Student: The target is a cystatin-A-like protein from Cyprinidae, or possibly one domain of it: MSNFGGWSDIKLFNPEVKRICFEVRPEIEKKIGTDFKIFIPVVYSSQLVAGKNYMFKVLVNVDGDGVCVHALIFQALPCDGGELIVTEIQYPKSVDDPLIPPEHLQK

The starting antibody Fv, with its heavy (H:) and light (L:) chains each numbered sequentially, is: VH: EVQLQQSGAELVKPGASVKLSCKASGYDITEYFHYWVKQRPGQGPEWIGEINLKKNTIKFNEKFKSKATLTVDKSSSTAYIQLSSLTSEDSAVYYCSSLYRPLGYLIIEQYWGQGTTLTVSS VL: DVVMTQTPKFLLVSAGDRVTITCKASQSIEIYIAWYQQKPGQSPKLLIYYLDNRYTGVPDRFTGSGYGTDFTFTISAVQAEDLAVYFCQQMYVLPFTFGGGTKLEIK

A model of the two together, with the target as the first chain:
């Protein structure tokens, strides 16, 4: 019995998803406790649920080998108000760390 | 056993009001949306509105906002719809339904009452 | 409100036939569609939710597919017990509108 609910392949940001990523930037910075000087969306994966989950890789420091944030975002359906919530943050991450969704959301 | 038991058929005159009931048993009603549907013969159902017991919010289809009042009495686990200023257009079968649809999960549990026939006749 | 245009309105088929019912949404609802069966004198019964998920106890012959605005409900081999009216419903934005229904009769 197959259905939607799996995570997408890793994708480059498009304009709509980039807007979402920048919309949640303040909450990401607040939860980490840092105002980043650089905030560059790199890649993402998404999951259709009752709403949508996003897993973002964001480059936030270019010194040395680079430092990223991996952020999990939930977007509610319009019937539920459309709210964006940062549900989990993994920081610091390297540029080469794979973007892996939390185990409780896999499949 | 989960059950939504609706009140009996109603025959009422134009201009009156009526209150229909839907008693829930066999499950925890607080995690569910409670909504009502109107269905006239040969037509698709129309979603009237819902009560979200978890958030204590009520939302309506705008078509029914001035026609219907929705309440839930938690102590008796009974949902109500009151229909006012009745006309022949209000004659239909009215169904209550309970819907579990948690945010972020592709899961639904849904229960239906047996329906209540409302006839508005002069 | 999202209008769900359901076709056909009537079907007369033989046992064993493949049945296809379509719903078109007036705007994208992505995957958030449900399909119901309503037998004579009974309340609606959920068959398929969130596009292609079968509700508990629903036989494999019932399937759903589509995306965005165009959706298909299929009964792979109709049985006599499938005599009913079938409805789609979008579950994306309030109010949760239904299609007009398809009456299925079996010769």
């Amino acid at each position: 019995m197959s259905n939607f609910g799996g995570w997408s392949d890793i994708k480059l940001f498009n304009p709509e998803v980039k807007r979402i990523c920048f919309e949640v930037r303040p909450e990401i910075e607040k939860k980490i406790g840092t105002d980043f000087k650089i905030f560059i969306p790199v890649v993402y994966s998404s999951q259709l649920v009752a709403g949508k989950n996003y897993m973002f890789k964001v480059l936030v420091n270019v010194d040395g080998d680079g430092v990223c944030v991996h952020a999990l975002i939930f977007q509610a359906l319009p019937c539920d108000g459309g709210e964006l919530i940062v549900t989990e943050i993994q920081y610091p991450k390297s540029v080469d760390d794979p973007l892996i969704p939390p185990e409780h959301l896999q499949k | 056993e989960v059950q939504l038991q609706q009140s009996g058929a109603e025959l009422v005159k134009p201009g009156a009001s009526v209150k229909l009931s839907c008693k829930a048993s066999g499950y925890d009603i607080t995690e569910y949306f409670h909504y009502w549907v109107k269905q006239r013969p040969g037509q698709g159902p129309e979603w009237i509105g819902e009560i979200n017991l978890k958030k204590n919010t009520i939302k309506f289809n705008e078509k029914f906002k001035s026609k219907a009042t929705l309440t839930v009495d938690k102590s008796s686990s009974t949902a109500y719809i009151q229909l006012s200023s009745l006309t022949s257009e209000d004659s239909a079968v009215y169904y209550c339904s309970s819907l579990y649809r948690p945010l972020g999960y592709l899961i639904i549990e849904q229960y239906w009452g047996q329906g209540t026939t409302l006839t508005v006749s002069s | 409100d999202v209008v769900m245009t359901q076709t056909p309105k009537f079907l007369l088929v033989s046992a064993g036939d493949r049945v296809t019912i379509t719903c078109k949404a007036s705007q994208s609802i992505e995957i958030y569609i449900a399909w119901y069966q309503q037998k004579p004198g009974q309340s609606p019964k959920l068959l398929i939710y969130y596009l292609d998920n079968r509700y508990t106890g629903v036989p494999d012959r019932f399937t759903g597919s589509g995306y965005g605005t165009d959706f298909t409900f299929t009964i792979s081999a109709v049985q006599a017990e499938d005599l009913a009216v079938y409805f789609c419903q979008q579950m994306y934005v309030l109010p949760f509108t239904f299609g007009g229904g398809t009456k299925l009769e079996i010769k």

Tutor: Every structure and binding change here is a computer's prediction, not an observation.

Student: The first step is H:T57S + H:Y105V. H:T57 in CDR-H2 has no steady target contact, and H:Y105 in CDR-H3 grazes the target's V49 and A50. What would you expect this to do to binding?

Tutor: Probably strengthen it, so the pair becomes the template, the best design so far. H:S57 still makes no steady contact and H:V105 grazes the same residues. The contacts don't explain the gain, and neither change can take sole credit.

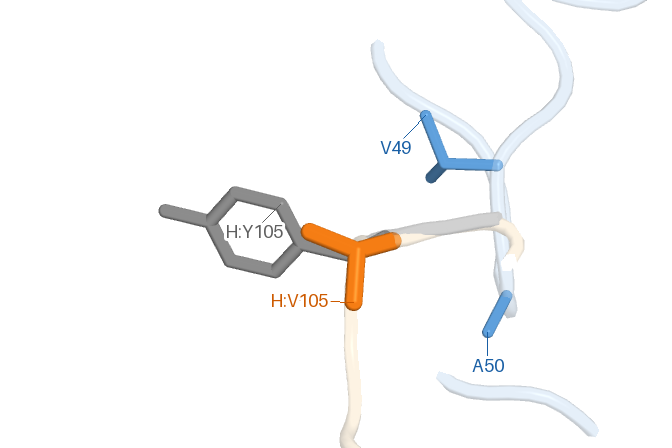
H:Y105V beside the target's V49 and A50, with the old side chain gray, the new one orange and target residues blue. Throughout, dashed lines are the polar contacts of just the one model drawn; the text follows the consensus of the predictions, so the two can differ.

Student: H:L103 in CDR-H3 rests against the target's F74 and D80. Tighter or looser binding after H:L103P?

Tutor: Predicted tighter, and it joins the template. Proline keeps the contact with F74 and lets go of D80. Its ring may steady the loop while still offering a nonpolar surface to that aromatic side chain.

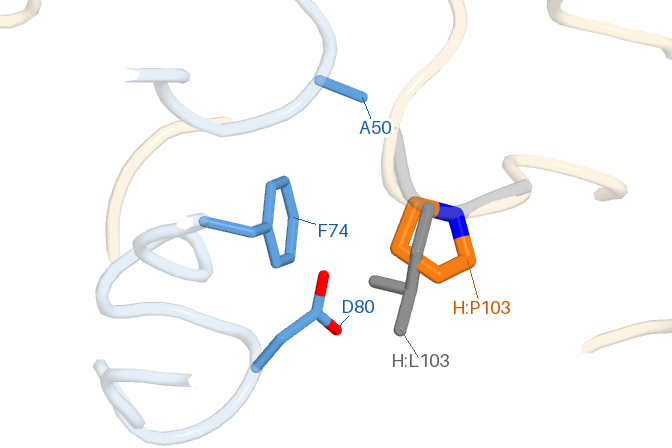
H:L103P with the target's A50, F74 and D80.

Student: Suppose someone swaps in H:N52Y, at a CDR-H2 position with no steady target contact. Is that an upgrade?

Tutor: More of a wash in the prediction, so the template stands. Even the larger tyrosine finds no lasting contact.

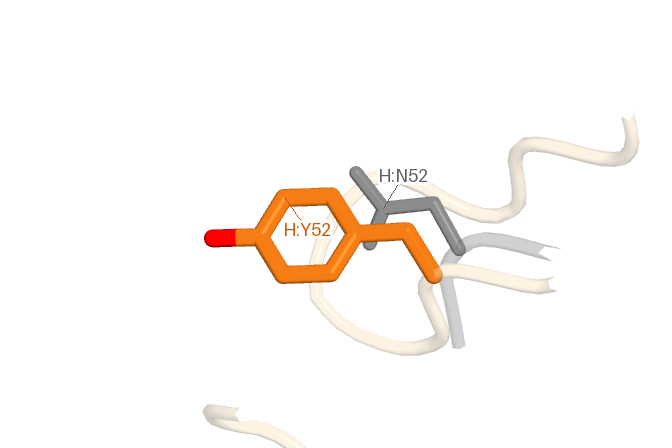
H:N52Y, with no target residue near enough to draw.

Student: H:L106 in CDR-H3 lies against the target's V49. What should H:L106Y do to binding?

Tutor: Probably weaken it, so leucine stays. Tyrosine touches the target's F4, G5 and V49 and hydrogen-bonds to the backbone of G5 and L48. Those additions don't explain a loss, though accommodating the ring may cost more than they return.

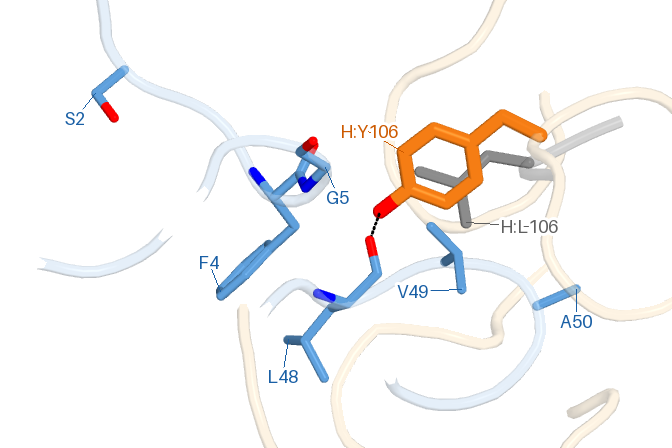
H:L106Y among the target's F4, G5, L48 and V49.

Student: Is binding tighter or looser with H:L106K replacing that same leucine beside V49?

Tutor: Neither, really, as modelled, and the template is unchanged. Lysine still lies against V49, and H:V105 gains a backbone hydrogen bond with the target's A50. Lysine's flexible carbon chain can plausibly stand in for leucine where a rigid ring fits poorly.

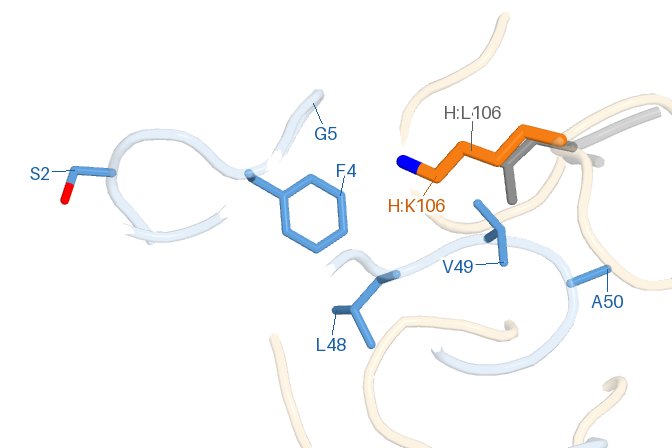
H:L106K among the target's F4, G5, L48 and V49.

Student: H:P102 in CDR-H3 brushes the target's A50, and L:E30 in CDR-L1 forms a salt bridge with its K52. Would H:P102V + L:E30Q be an upgrade?

Tutor: No, a large predicted downgrade, and both are dropped. The complex has no reliable modelled arrangement, so new contacts can't be read. Losing the negative charge or proline's rigidity could each be responsible.

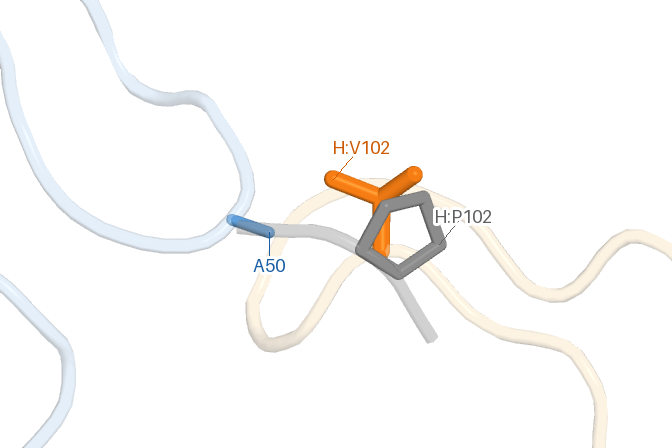
H:P102V near the target's A50, with the variant laid onto the earlier design's pose.

Student: H:V105 grazes the target's V49 and A50, while L:D52 in CDR-L2 touches and hydrogen-bonds to its S2. What do you expect from H:V105I + L:D52G?

Tutor: Probably no real difference, so neither is kept. Isoleucine grazes the same residues, and glycine gives up S2. That hydrogen bond seems dispensable, unless the changes offset each other.

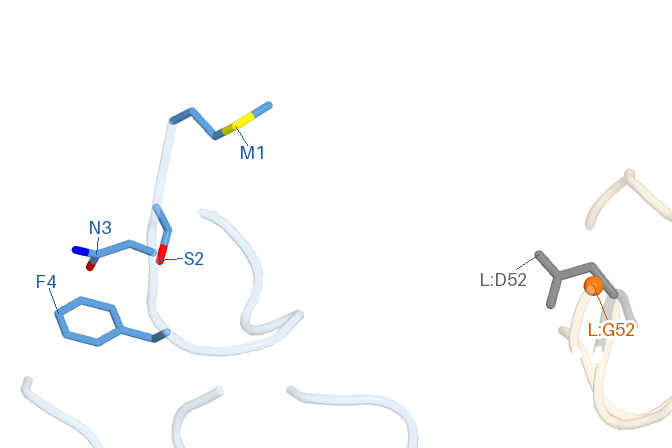
L:D52G beside the target's M1, S2, N3 and F4.

Student: H:G104 in CDR-H3 shares a backbone hydrogen bond with the target's A50, and L:E30 pairs with its K52. Tighter or looser after H:G104Y + L:E30D?

Tutor: Looser, by the prediction, and the template stays. Tyrosine meets the target's F74, but the A50 bond and the salt bridge both vanish. H:L106 picks up the target's L48, while L:I31 and L:L51 lose its F4. Bulk may displace the loop, and aspartate may be too short; this step can't separate the two.

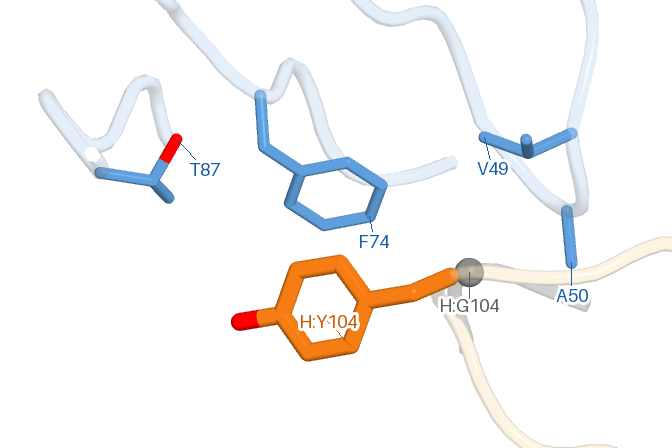
H:G104Y with the target's V49, A50, F74 and T87.

Student: H:R101 in CDR-H3 makes a salt bridge with the target's D80, and L:Y50 in CDR-L2 sits against its A50. Would swapping in H:R101V + L:Y50W improve binding?

Tutor: No, it is predicted to be far worse, and neither carries forward. The placement on the target becomes too uncertain to describe. Valine cannot pair with D80, and tryptophan is bulkier and lacks tyrosine's hydroxyl, so either could contribute.

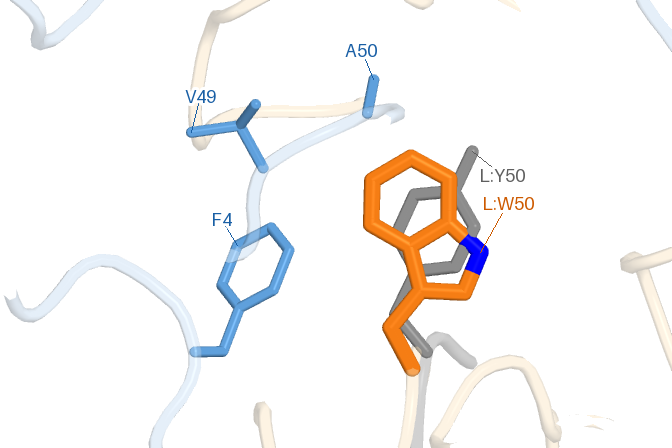
L:Y50W near the target's F4, V49 and A50.

Student: L:D52 hydrogen-bonds to the target's S2, and L:V93 in CDR-L3 rests on its P78. How would you expect binding to respond to L:D52S + L:V93Y?

Tutor: It probably strengthens, and both enter the template. Serine has no steady contact, while tyrosine keeps P78. Aromatic rings often stack well on proline, which makes L:V93Y a plausible source of the gain, but it isn't tested alone.

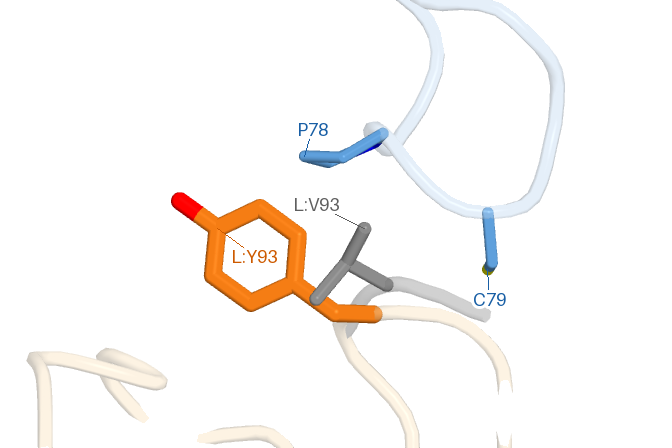
L:V93Y beside the target's P78 and C79.

Student: Next door, L:L94 nestles against the target's C79. Tighter or looser with L:L94E?

Tutor: Predicted looser, so leucine remains. Glutamate still touches C79, and H:K59 gains a hydrogen bond to that residue's backbone. A charged group probably pays for shedding water against this largely nonpolar side chain.

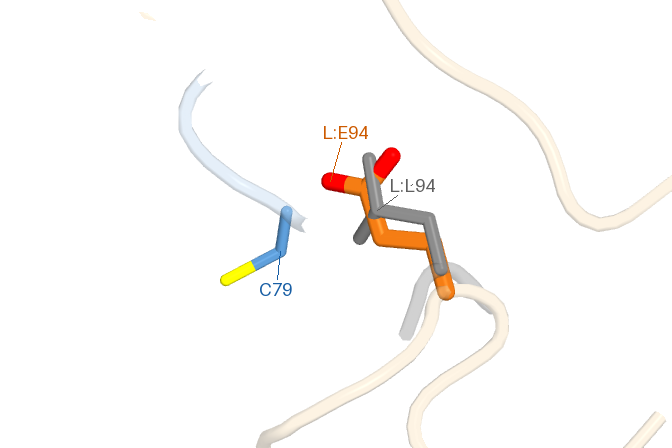
L:L94E beside the target's C79.

Student: Suppose we take L:E30Q + L:L51I. L:E30 has its salt bridge to the target's K52, and L:L51 in CDR-L2 now has no steady contact. An upgrade?

Tutor: A steep downgrade in the prediction, and both are discarded. Glutamine loses the bridge and only skims the target's L48, while isoleucine meets its F4. H:G104 shifts its backbone bond from A50 to V49, which also bonds with H:V105 but no longer with L:Y32. H:K59 bonds to the target's C79 backbone. The lost charge is a likely culprit, though L:E30Q never appears alone.

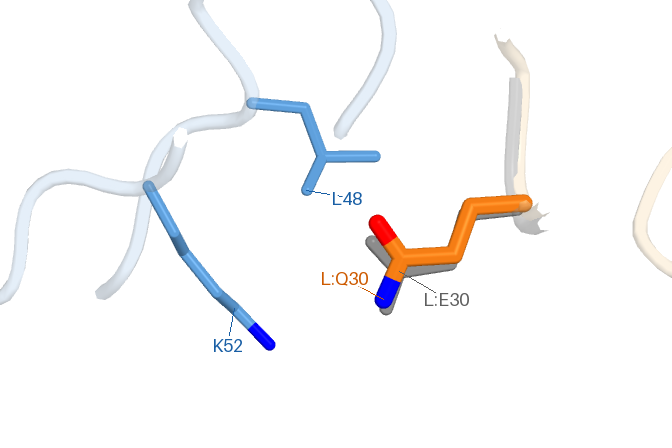
L:E30Q with the target's L48 and K52.

Student: In this template L:Y50 only brushes the target's A50. What would you expect from L:Y50F?

Tutor: Probably much weaker binding, so tyrosine stays. Phenylalanine sits more firmly on A50, H:L106 reaches the target's G5, and H:K59 bonds to its C79 backbone. These contacts don't account for the drop. Only a hydroxyl is removed, so that group may matter to the binder's own loop arrangement or to nearby water.

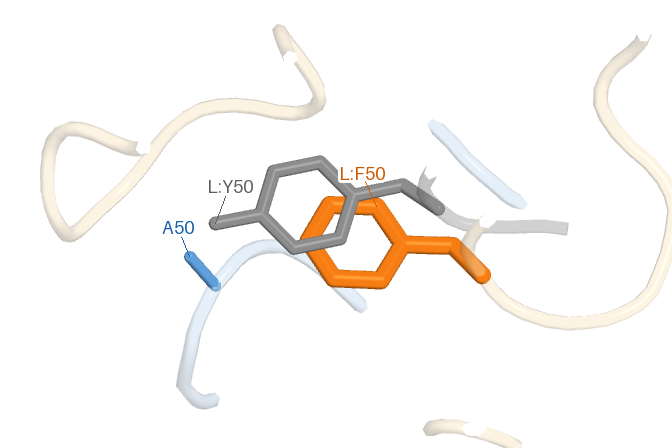
L:Y50F beside the target's A50.

Student: Back to L:E30 and its salt bridge with the target's K52. Tighter or looser after L:E30D alone?

Tutor: Looser, as computed, and glutamate is retained. Aspartate loses the bridge and just grazes the target's L48. The charge is the same but the side chain is a carbon shorter, so reach appears to matter too.

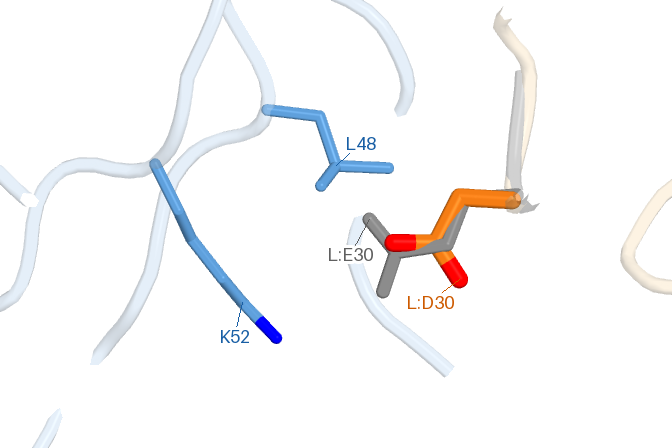
L:E30D with the target's L48 and K52.

Student: H:P102 brushes the target's A50. L:Y92 in CDR-L3 lies on its L77 and P78 and shares a backbone hydrogen bond with C79. Would H:P102Q + L:Y92F be an upgrade?

Tutor: No, a predicted downgrade, leaving the template as it is. Both new residues keep the old contacts. However, the target's V49 backbone gains a bond with H:G104 and loses the one with L:Y32. L:Y32 now touches the target's A50, and L:Y50 its F4. Losing either the proline or the hydroxyl might cause this shift.

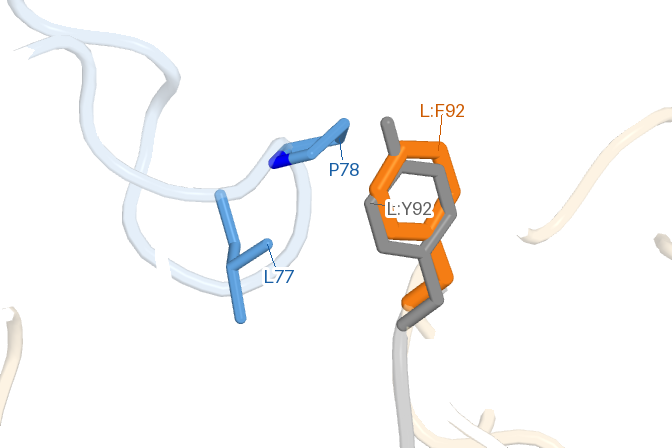
L:Y92F beside the target's L77 and P78.

Student: L:Y32 in CDR-L1 hydrogen-bonds to the backbone of the target's V49 and G51 and leans on its L77, while L:Y50 skims A50. What should L:Y32D + L:Y50R do to binding?

Tutor: Probably weaken it, so neither is adopted. Aspartate keeps L77 but loses the hydrogen bonds, perhaps for lack of reach. Arginine rests on A50, and H:V105 and H:I107 pick up the target's N3 and S2, respectively. Either replacement could be behind the decline.

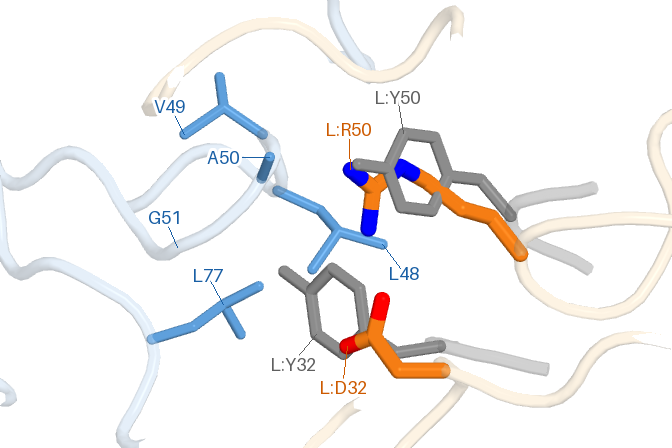
L:Y32D + L:Y50R with the target's L48, V49, A50, G51 and L77.

Student: H:L106 still lies against the target's V49. Is H:L106Y tighter or looser on the present template?

Tutor: Predicted far looser, and leucine stays again. Tyrosine leaves V49 for the target's F4, G5 and K107, without its earlier hydrogen bonds, while H:V105 gains a backbone bond with A50. Losses on both templates suggest that the ring fits this spot badly.

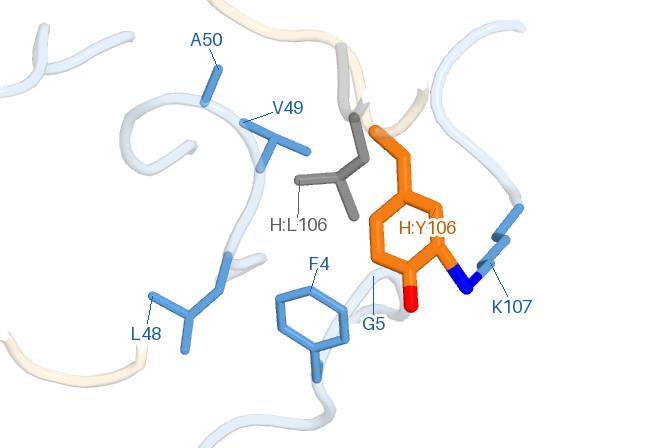
H:L106Y with the target's F4, G5, V49 and K107.

Student: H:F33 in CDR-H1 only just reaches the target's D80. Suppose someone swaps in H:F33L. An upgrade?

Tutor: No, a large predicted downgrade, so phenylalanine is kept. Leucine has no steady contact, and H:K59 bonds to the target's C79 backbone. Losing so faint a contact hardly explains the result; the ring may instead support the neighboring binder loops.

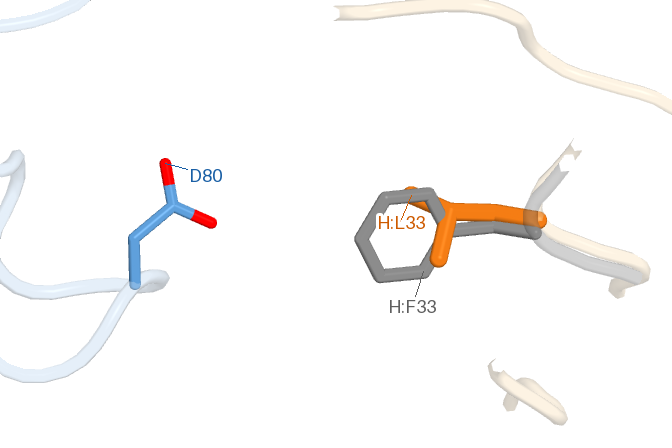
H:F33L near the target's D80.

Student: Which design comes out best overall?

Tutor: The one carrying H:T57S + H:L103P + H:Y105V + L:D52S + L:V93Y. It is predicted to bind far better than the start, with a confidently modelled interface. Its sequence is: VH: EVQLQQSGAELVKPGASVKLSCKASGYDITEYFHYWVKQRPGQGPEWIGEINLKKNSIKFNEKFKSKATLTVDKSSSTAYIQLSSLTSEDSAVYYCSSLYRPPGVLIIEQYWGQGTTLTVSS VL: DVVMTQTPKFLLVSAGDRVTITCKASQSIEIYIAWYQQKPGQSPKLLIYYLSNRYTGVPDRFTGSGYGTDFTFTISAVQAEDLAVYFCQQMYYLPFTFGGGTKLEIK

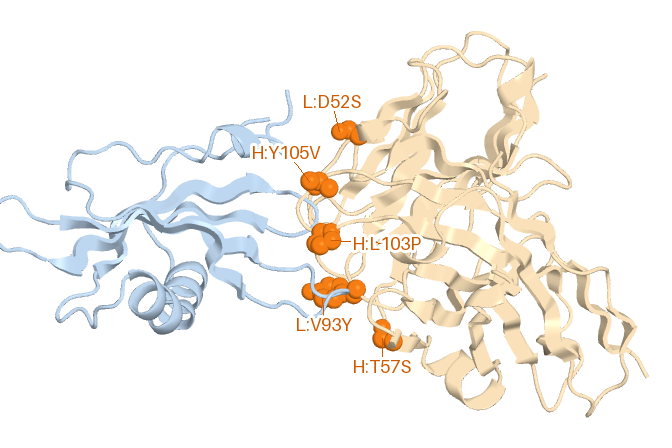
The final complex, with the target pale blue, the binder pale orange and side chains that differ from the start as orange spheres.

Student: So what does this target want from a binder?

Tutor: The predictions favor a grip on two target loops, with a salt bridge beside each. At the V49 to G51 loop, they favor glycine at H:104 and tyrosine at L:32 for hydrogen bonds to the backbone, although neither is changed alone. H:L106, where lysine is also tolerated, covers V49, and L:I31 covers the nearby L48. The target's K52 is best served by the charge and length of glutamate at L:30.

At the L77 to D80 loop, they favor aromatic and nonpolar side chains: L:Y92 on L77 and P78, L:Y93 on P78, and L:L94 and L:F96 on C79. H:R101 pairs with D80, though its contribution is not isolated, and the compact H:P103 suits the target's F74.

The predictions argue against shortening or neutralizing L:E30, putting glutamate at L:94, or putting tyrosine at H:106. They also favor leaving L:Y50, H:F33 and, less certainly, H:P102 alone, however little these touch the target. Extra contacts are no guarantee of better predicted binding.